# Mutating a minibinder against a cyanobacterial protein

The target is a putative restriction endonuclease domain-containing protein from Cyanophyceae.

Target sequence: MAGATRATITRDMPPPALVIEVVSPGEANRLRDYRYKHTEYAARAIAEYWIVDPETRQVTVCQWIEGQYEDTRLHGAEPIRSTVVPELTLTVDQLFAPGQE

Starting binder sequence: KKKKKTKEIVFFFHKDGGVLFFFVFRFDLDDEKSFEYVARLFKIIVKNVAKKIYKKFPNKKDKYKLKPYLKILKKNFKFFLKYIKKYKKKKKKQ

Predicted starting complex, target first:
């Protein structure tokens, strides 16, 4: 099956290999992404969960290892490393750089 | 308890064995910067999936076997671009 949805992940779908969340401003949104979604995705054994946080210019890569997430917080020139996308060559600075053109 | 802005997501790839391999992006649809980050990530991820597909068929004689995978990848990319255009059109009216 090929295609995409705009909706939230539903229970009828197979679990994604990777979920990437861009954090919206506000404590409720931060709590949702860093705590509630982190817990939910770990319980669903989603292989990787990335929290892209423009406010702090940080990317947190959560990797599911032996029943729980192991988190790696990345900033600046640090490369984003992924087992789901192993050939990824992107630093946090490159992700947040102004203008992609 | 305020209602959050629409958040949305997109995406899956289909592998040669029928295995669904997909990504979900969640971001604020009303935030242009979020779109920019997601677009950047999407392009890089698609490029890496394409490389993975090419590596499955390293022999030049087998390159014709790439076609179904690249078709799926291209379809997902076209869908994403269509979604961005729709969103930019909505913002322009604002």
């Amino acid at each position: 099956m090929a295609g995409a949805t705009r909706a939230t992940i539903t229970r009828d779908m197979p679990p994604p290999a990777l979920v990437i969340e861009v954090v919206s401003p506000g404590e409720a949104n931060r709590l949702r992404d860093y705590r509630y979604k982190h817990t939910e995705y770990a319980a669903r054994a989603i292989a990787e969960y990335w929290i892209v946080d423009p406010e702090t210019r940080q990317v947190t890569v959560c990797q599911w290892i032996e029943g729980q997430y192991e988190d790696t917080r990345l900033h600046g020139a640090e490369p984003i490393r992924s087992t789901v996308v192993p050939e990824l060559t992107l630093t946090v600075d490159q992700l947040f750089a102004p203008g992609q053109e | 308890k305020k209602k959050k802005k629409t958040k949305e997501i997109v995406f899956f790839f289909h592998k040669d064995g029928g295995v669904l391999f997909f990504f979900v992006f969640r971001f604020d649809l009303d935030d242009e910067k979020s779109f920019e980050y997601v677009a950047r990530l999407f392009k890089i991820i698609v490029k890496n999936v394409a490389k993975k597909i090419y590596k499955k068929f390293p022999n030049k004689k087998d390159k014709y076997k790439l076609k179904p995978y690249l078709k799926i990848l291209k379809k997902n990319f076209k869908f994403f671009l269509k979604y961005i255009k729709k969103y930019k059109k909505k913002k322009k009216k604002q």

All structures and binding effects described here are computed, not measured.

## Trial 1: Lys3 to Leu, Arg26 to Lys

Does predicted binding rise after mutating the binder's Lys3 to Leu and Arg26 to Lys?

Result: No, it stays flat, so the starting design remains the current lead. On the binder's second strand, Lys26 keeps the backbone hydrogen bonds to target Ile20 and Val22. It trades arginine's salt bridge with target Glu21 for a hydrogen bond to Tyr41, plausibly an even exchange. Loop position 3 makes no lasting contact either way.

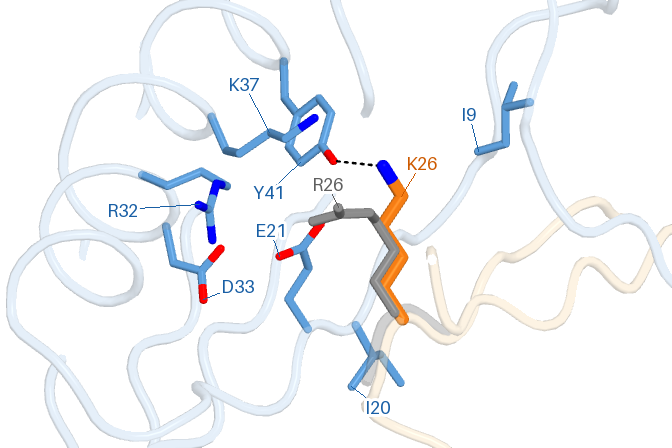
Arg26 to Lys, with the old side chain gray, the new one orange, and target residues including Glu21 and Tyr41 blue. Dashes in these pictures mark polar contacts in a single prediction; the description keeps to bonds found in a majority of the models.

## Trial 2: Phe12 to His, Leu41 to Val

Are Phe12 to His and Leu41 to Val likely to hurt the interaction?

Result: No, it is predicted to stay the same. On the binder's first helix, position 41 shifts from target Leu95 to Ile20 and Trp50, perhaps replacing one hydrophobic contact with comparable ones. His12, on the first strand, only grazes target Met13. Neither mutation is kept.

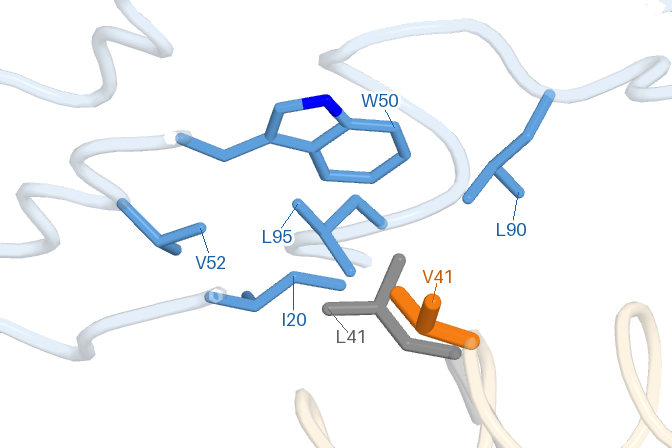
Leu41 to Val, near target Ile20, Trp50 and Leu95.

## Trial 3: Glu8 to Gln, Phe25 to Trp

Do Glu8 to Gln and Phe25 to Trp weaken binding?

Result: Yes, predicted binding falls sharply, and both are discarded. In the current lead, these strand residues rest against target Arg6 and Ile20, respectively. The variant cannot be placed reliably on the target, so its contacts are unknown. Tryptophan may crowd the paired strands, but either mutation could be responsible.

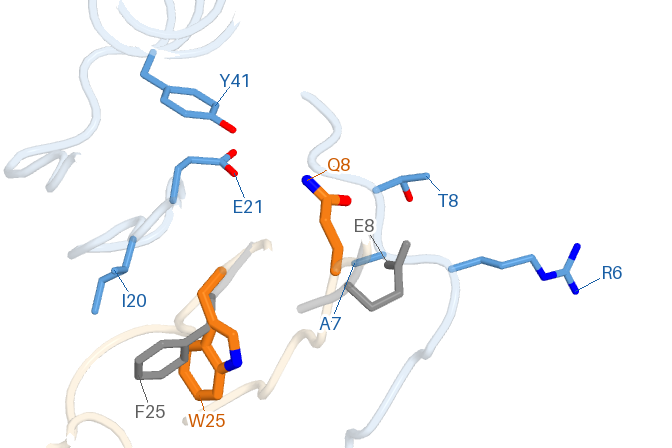
Glu8 to Gln and Phe25 to Trp, with target Arg6 and Ile20.

## Trial 4: Phe11 to Leu, Phe22 to Trp

Would Phe11 to Leu with Phe22 to Trp bind more weakly than the current lead, or more strongly?

Result: Probably neither; the predictions are roughly equal. On the second strand, Trp22 covers much the same target loop, Met13 to Pro16, and hydrogen-bonds to its Pro14 backbone. Small losses may offset this: binder Val24 leaves target Ile9, and position 11 stops brushing target Gly3 and Thr5. The current lead stands.

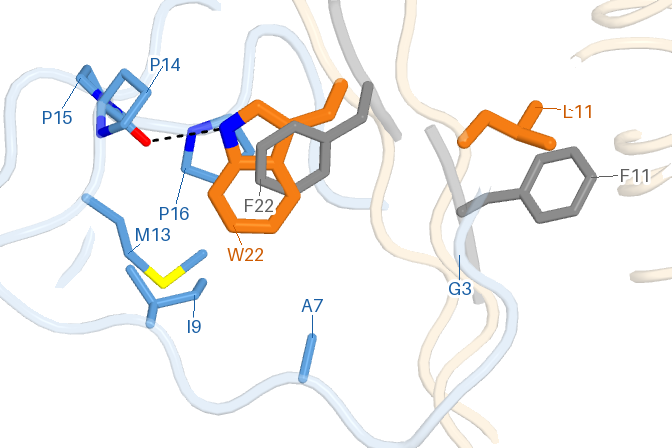
Phe22 to Trp and Phe11 to Leu, with target Gly3, Met13 and Pro14.

## Trial 5: Val24 to Leu, Asn48 to Tyr

Does binding rise after Val24 to Leu and Asn48 to Tyr?

Result: No, computed binding stays level, and neither is adopted. Leu24 keeps valine's contacts with target Ile9, Pro16 and Val19, suggesting room for a slightly larger aliphatic group on this strand. On the first helix, Tyr48 reaches target Pro86 but loses asparagine's hydrogen bond to the Leu88 backbone.

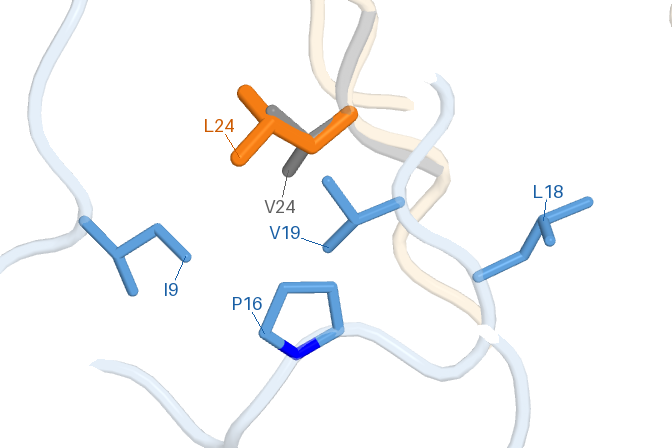
Val24 to Leu, among target Ile9, Pro16 and Val19.

## Trial 6: Arg26 to His, Tyr37 to Met

Are Arg26 to His and Tyr37 to Met likely to harm the interaction?

Result: Yes, it is predicted to weaken, so both are dropped. His26 replaces the salt bridge to target Glu21 with a hydrogen bond, while Met37, on the first helix, exchanges target Pro54 for Val52. Lys26 loses that bridge harmlessly in trial 1, so the cause may instead be the missing tyrosine ring or the contacts that binder Phe22, Val24 and Phe27 also lose.

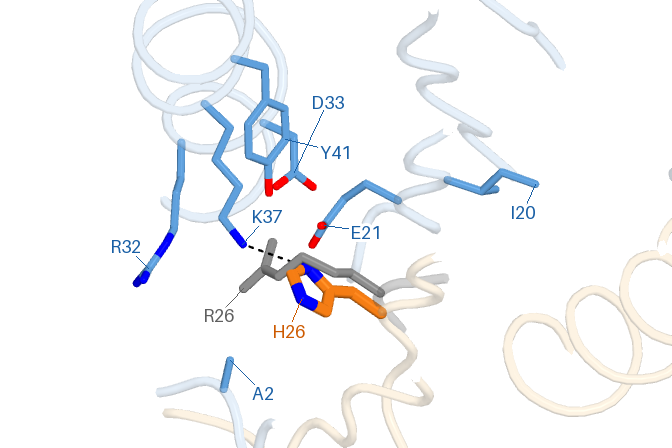
Arg26 to His, near target Glu21, Lys37 and Tyr41.

## Trial 7: Phe22 to Met, Tyr83 to Glu

Do Phe22 to Met and Tyr83 to Glu weaken binding?

Result: No, modelled binding looks unaffected. Met22 holds target Met13 and Pro16, releases Pro14 and Pro15, and adds a backbone hydrogen bond with Leu18. On the binder's second helix, position 83 loses a faint contact with target Arg6. The pair is not carried forward.

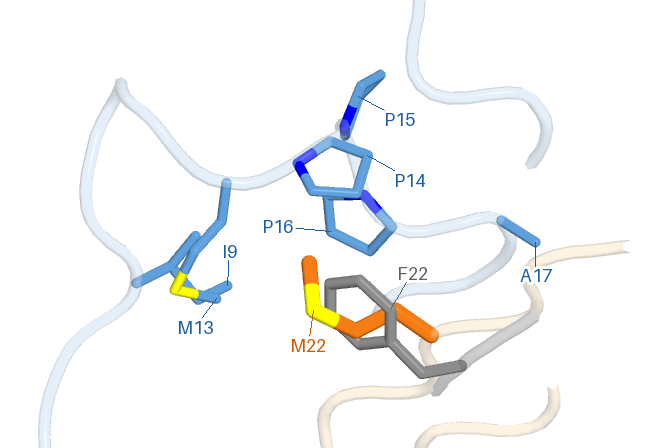
Phe22 to Met, beside target Met13 through Ala17.

## Trial 8: Arg26 to Lys, Asn48 to Ala

Would Arg26 to Lys with Asn48 to Ala make binding weaker or stronger?

Result: Stronger, by prediction, and this becomes the current lead. Lys26 again hydrogen-bonds to target Tyr41. Ala48 gives up its predecessor's hydrogen bond and sits against target Glu87 and Leu88, while binder Lys52 also meets Glu87. Small, helix-favoring alanine may let the helix settle against this loop. Trial 1 points toward position 48 as the cause, though no variant isolates it.

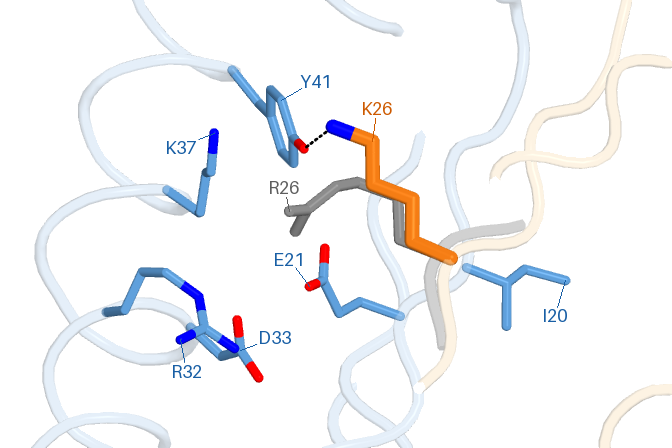
Arg26 to Lys, near target Ile20, Glu21 and Tyr41.

## Trial 9: Phe21 to Gln, Glu36 to Asn

Does binding increase after Phe21 to Gln and Glu36 to Asn?

Result: Yes, predicted binding rises, and both join the current lead. On the second strand, Gln21 keeps target Ala17 but loses Val84. Helix position 36 has no stable contact before or after. These local changes do not explain the gain, which may reflect new contacts elsewhere: binder Phe12, Ile45 and Phe79 reach target Met1, Val85 and Ala4, respectively.

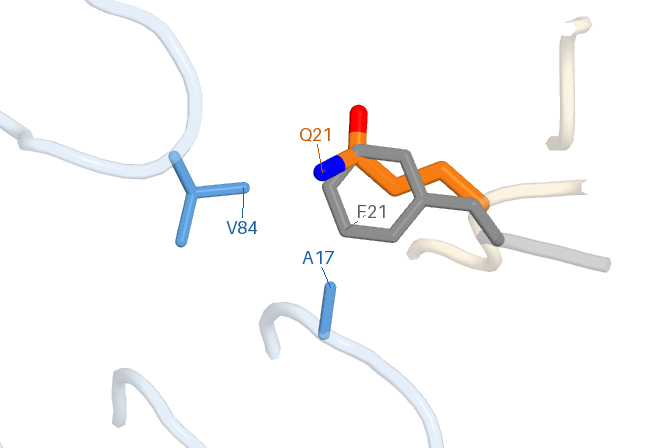
Phe21 to Gln, with target Ala17 and Val84.

## Trial 10: Lys1 to Thr, Ser34 to Tyr

Is the interaction likely to suffer from Lys1 to Thr and Ser34 to Tyr?

Result: Yes, it is expected to weaken, and neither is kept. On the first helix, Ser34 touches target Val22, and tyrosine extends to Ser24, Pro25 and Pro54 as well. However, binder Ile45 loses target Val85, so the bulky ring may displace the helix. Position 1 makes no persistent contact in either form.

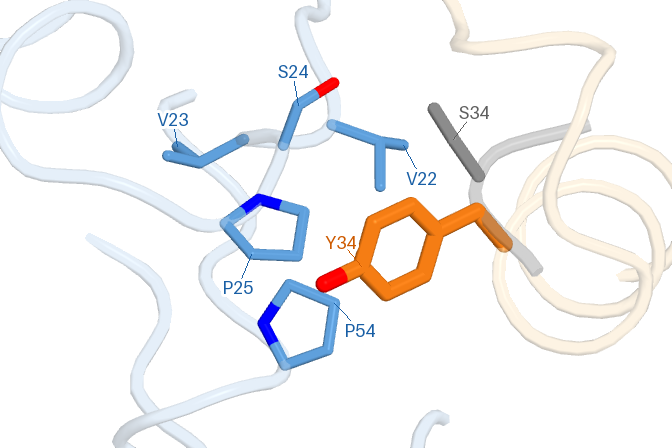
Ser34 to Tyr, near target Val22, Ser24, Pro25 and Pro54.

## Trial 11: Val10 to Tyr, Val24 to Phe

Do Val10 to Tyr and Val24 to Phe weaken binding?

Result: Yes, in the prediction they do, so the current lead stands. On the first strand, Tyr10 loses valine's backbone hydrogen bond with target Ala4. Phe24 preserves its strand pairing but exchanges target Pro16 for Val19. Aromatic rings may be too bulky at one or both sites.

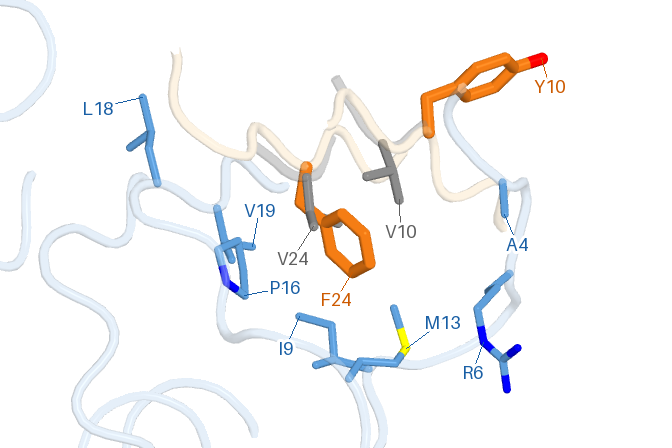
Val24 to Phe and Val10 to Tyr, with target Ala4, Pro16 and Val19.

## Trial 12: Phe22 to Trp, Asp28 to Gln

Would Phe22 to Trp with Asp28 to Gln bind more weakly or more strongly?

Result: More weakly, as modelled, and both are dropped. Trp22 adds contacts with target Ile9 and Pro15, and Gln28, further along the strand, retains the hydrogen bond to target Ser24. Binder Phe12 and Ile45 lose contacts, however. Since tryptophan is tolerated in trial 4, removing aspartate's charge may matter, though the surrounding design also differs.

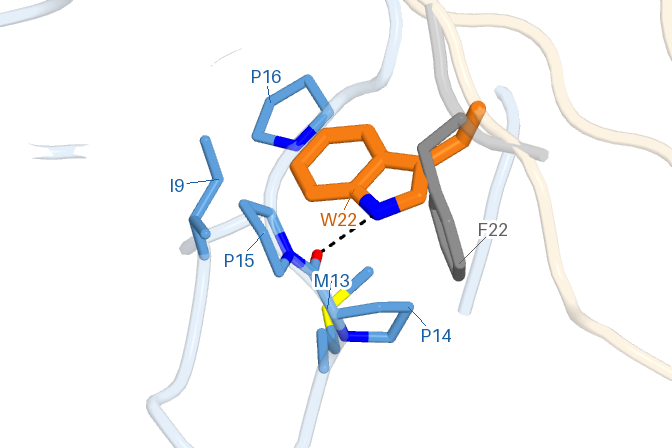
Phe22 to Trp, beside target Ile9 and Met13 through Pro16.

## Trial 13: Lys7 to Glu, Lys52 to Arg

Does binding rise after Lys7 to Glu and Lys52 to Arg?

Result: Yes, computed binding rises, and both enter the current lead. On the first helix, Lys52 only skims target Glu87, whereas arginine forms a salt bridge with it and hydrogen-bonds to the target's Val84 backbone. Its broad guanidinium group plausibly suits this double role. Strand position 7 loses contact with target Thr5, and its contribution cannot be separated.

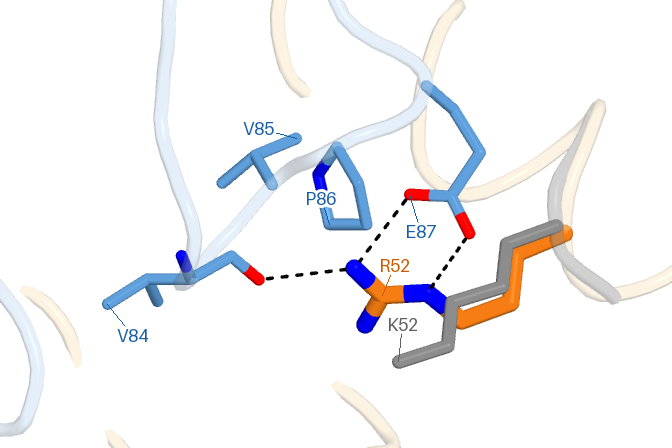
Lys52 to Arg, beside target Val84 through Glu87.

## Trial 14: Lys51 to Arg

Is Lys51 to Arg likely to hurt the interaction?

Result: No, it is predicted to stay the same, and lysine remains. Both side chains hydrogen-bond from the first helix to target Thr89. Arginine bonds to the backbone of target Glu87, a residue lysine simply leans against, so it seems to fill a similar role.

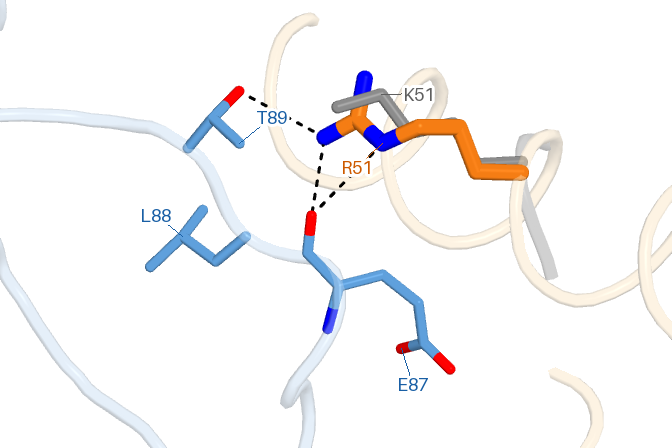
Lys51 to Arg, with target Glu87, Leu88 and Thr89.

## Trial 15: Val24 to Glu, Tyr37 to Ile

Do Val24 to Glu and Tyr37 to Ile weaken binding?

Result: Yes, predicted binding falls, and neither is adopted. Glu24 keeps the backbone pairing but puts a charge beside nonpolar target Pro16, where shedding water is probably costly. Ile37 exchanges target Val22 for Leu95, and binder Asp28 loses target Ser24. Either mutation could account for the decline.

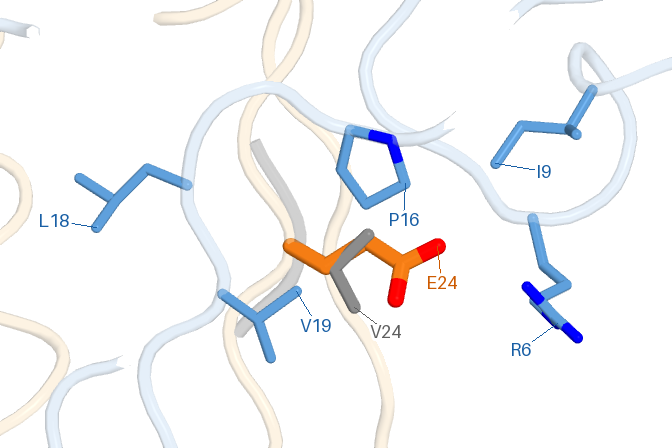
Val24 to Glu, near target Pro16, Leu18 and Val19.

## Trial 16: Phe22 to Met

Would Phe22 to Met alone bind more weakly than the current lead, or more strongly?

Result: More strongly, by prediction, so it is kept. Met22 retains target Met13, Pro16 and the Ala17 backbone bond while releasing Pro14 and Pro15. Its flexibility may help both strands settle: binder Glu8 gains a backbone bond with target Arg6, and Val24 reaches target Val19. Trial 7 shows no such gain, so the benefit may depend on the intervening mutations or be masked there by Tyr83 to Glu.

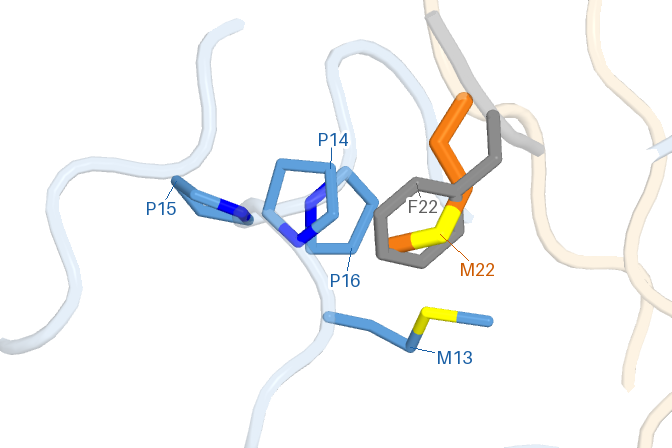
Phe22 to Met, beside target Met13 through Pro16.

## The resulting design

The best design carries Lys7 to Glu, Phe21 to Gln, Phe22 to Met, Arg26 to Lys, Glu36 to Asn, Asn48 to Ala and Lys52 to Arg. Its predicted binding is far better than the starting design's, and its interface is modelled with confidence.

Final sequence: KKKKKTEEIVFFFHKDGGVLQMFVFKFDLDDEKSFNYVARLFKIIVKAVAKRIYKKFPNKKDKYKLKPYLKILKKNFKFFLKYIKKYKKKKKKQ

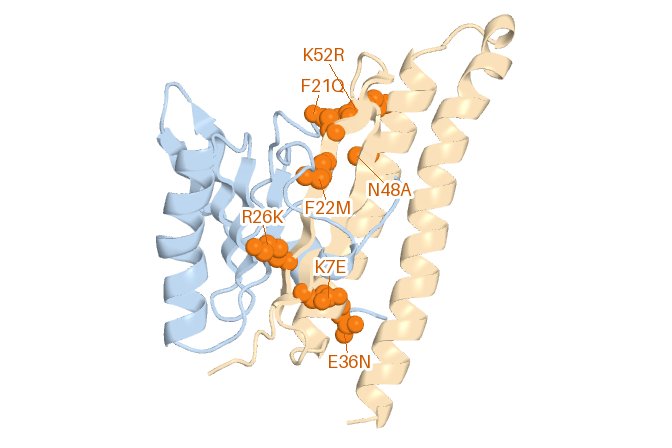
The final complex, with the target pale blue, the binder pale orange and the mutated side chains as orange spheres.

## What this target wants from a binder

The predictions favor a strand whose positions 22, 24 and 26 pair with the target backbone from Ala17 to Val22. They prefer flexible methionine at 22 in the final context, a modest aliphatic residue at 24, and lysine or arginine at 26. Binder Phe25 covers target Ile20, Asp28 engages target Ser24 and Arg32, and Glu8 and Val10 pair with the target's N-terminal segment.

On the binder's first helix, Tyr37, Leu41 and Ile44 cover a hydrophobic patch including target Leu90, Leu95 and Phe96, while binder Arg40 bonds to the nearby backbone. Facing target Glu87, the favored combination is small Ala48 with positively charged Arg52.

Changes to avoid, each tested only alongside another, are aromatics at binder positions 10, 24 and 34, glutamate at 24, histidine at 26, loss of Asp28's charge or Tyr37's ring, and above all Phe25 to Trp combined with Glu8 to Gln.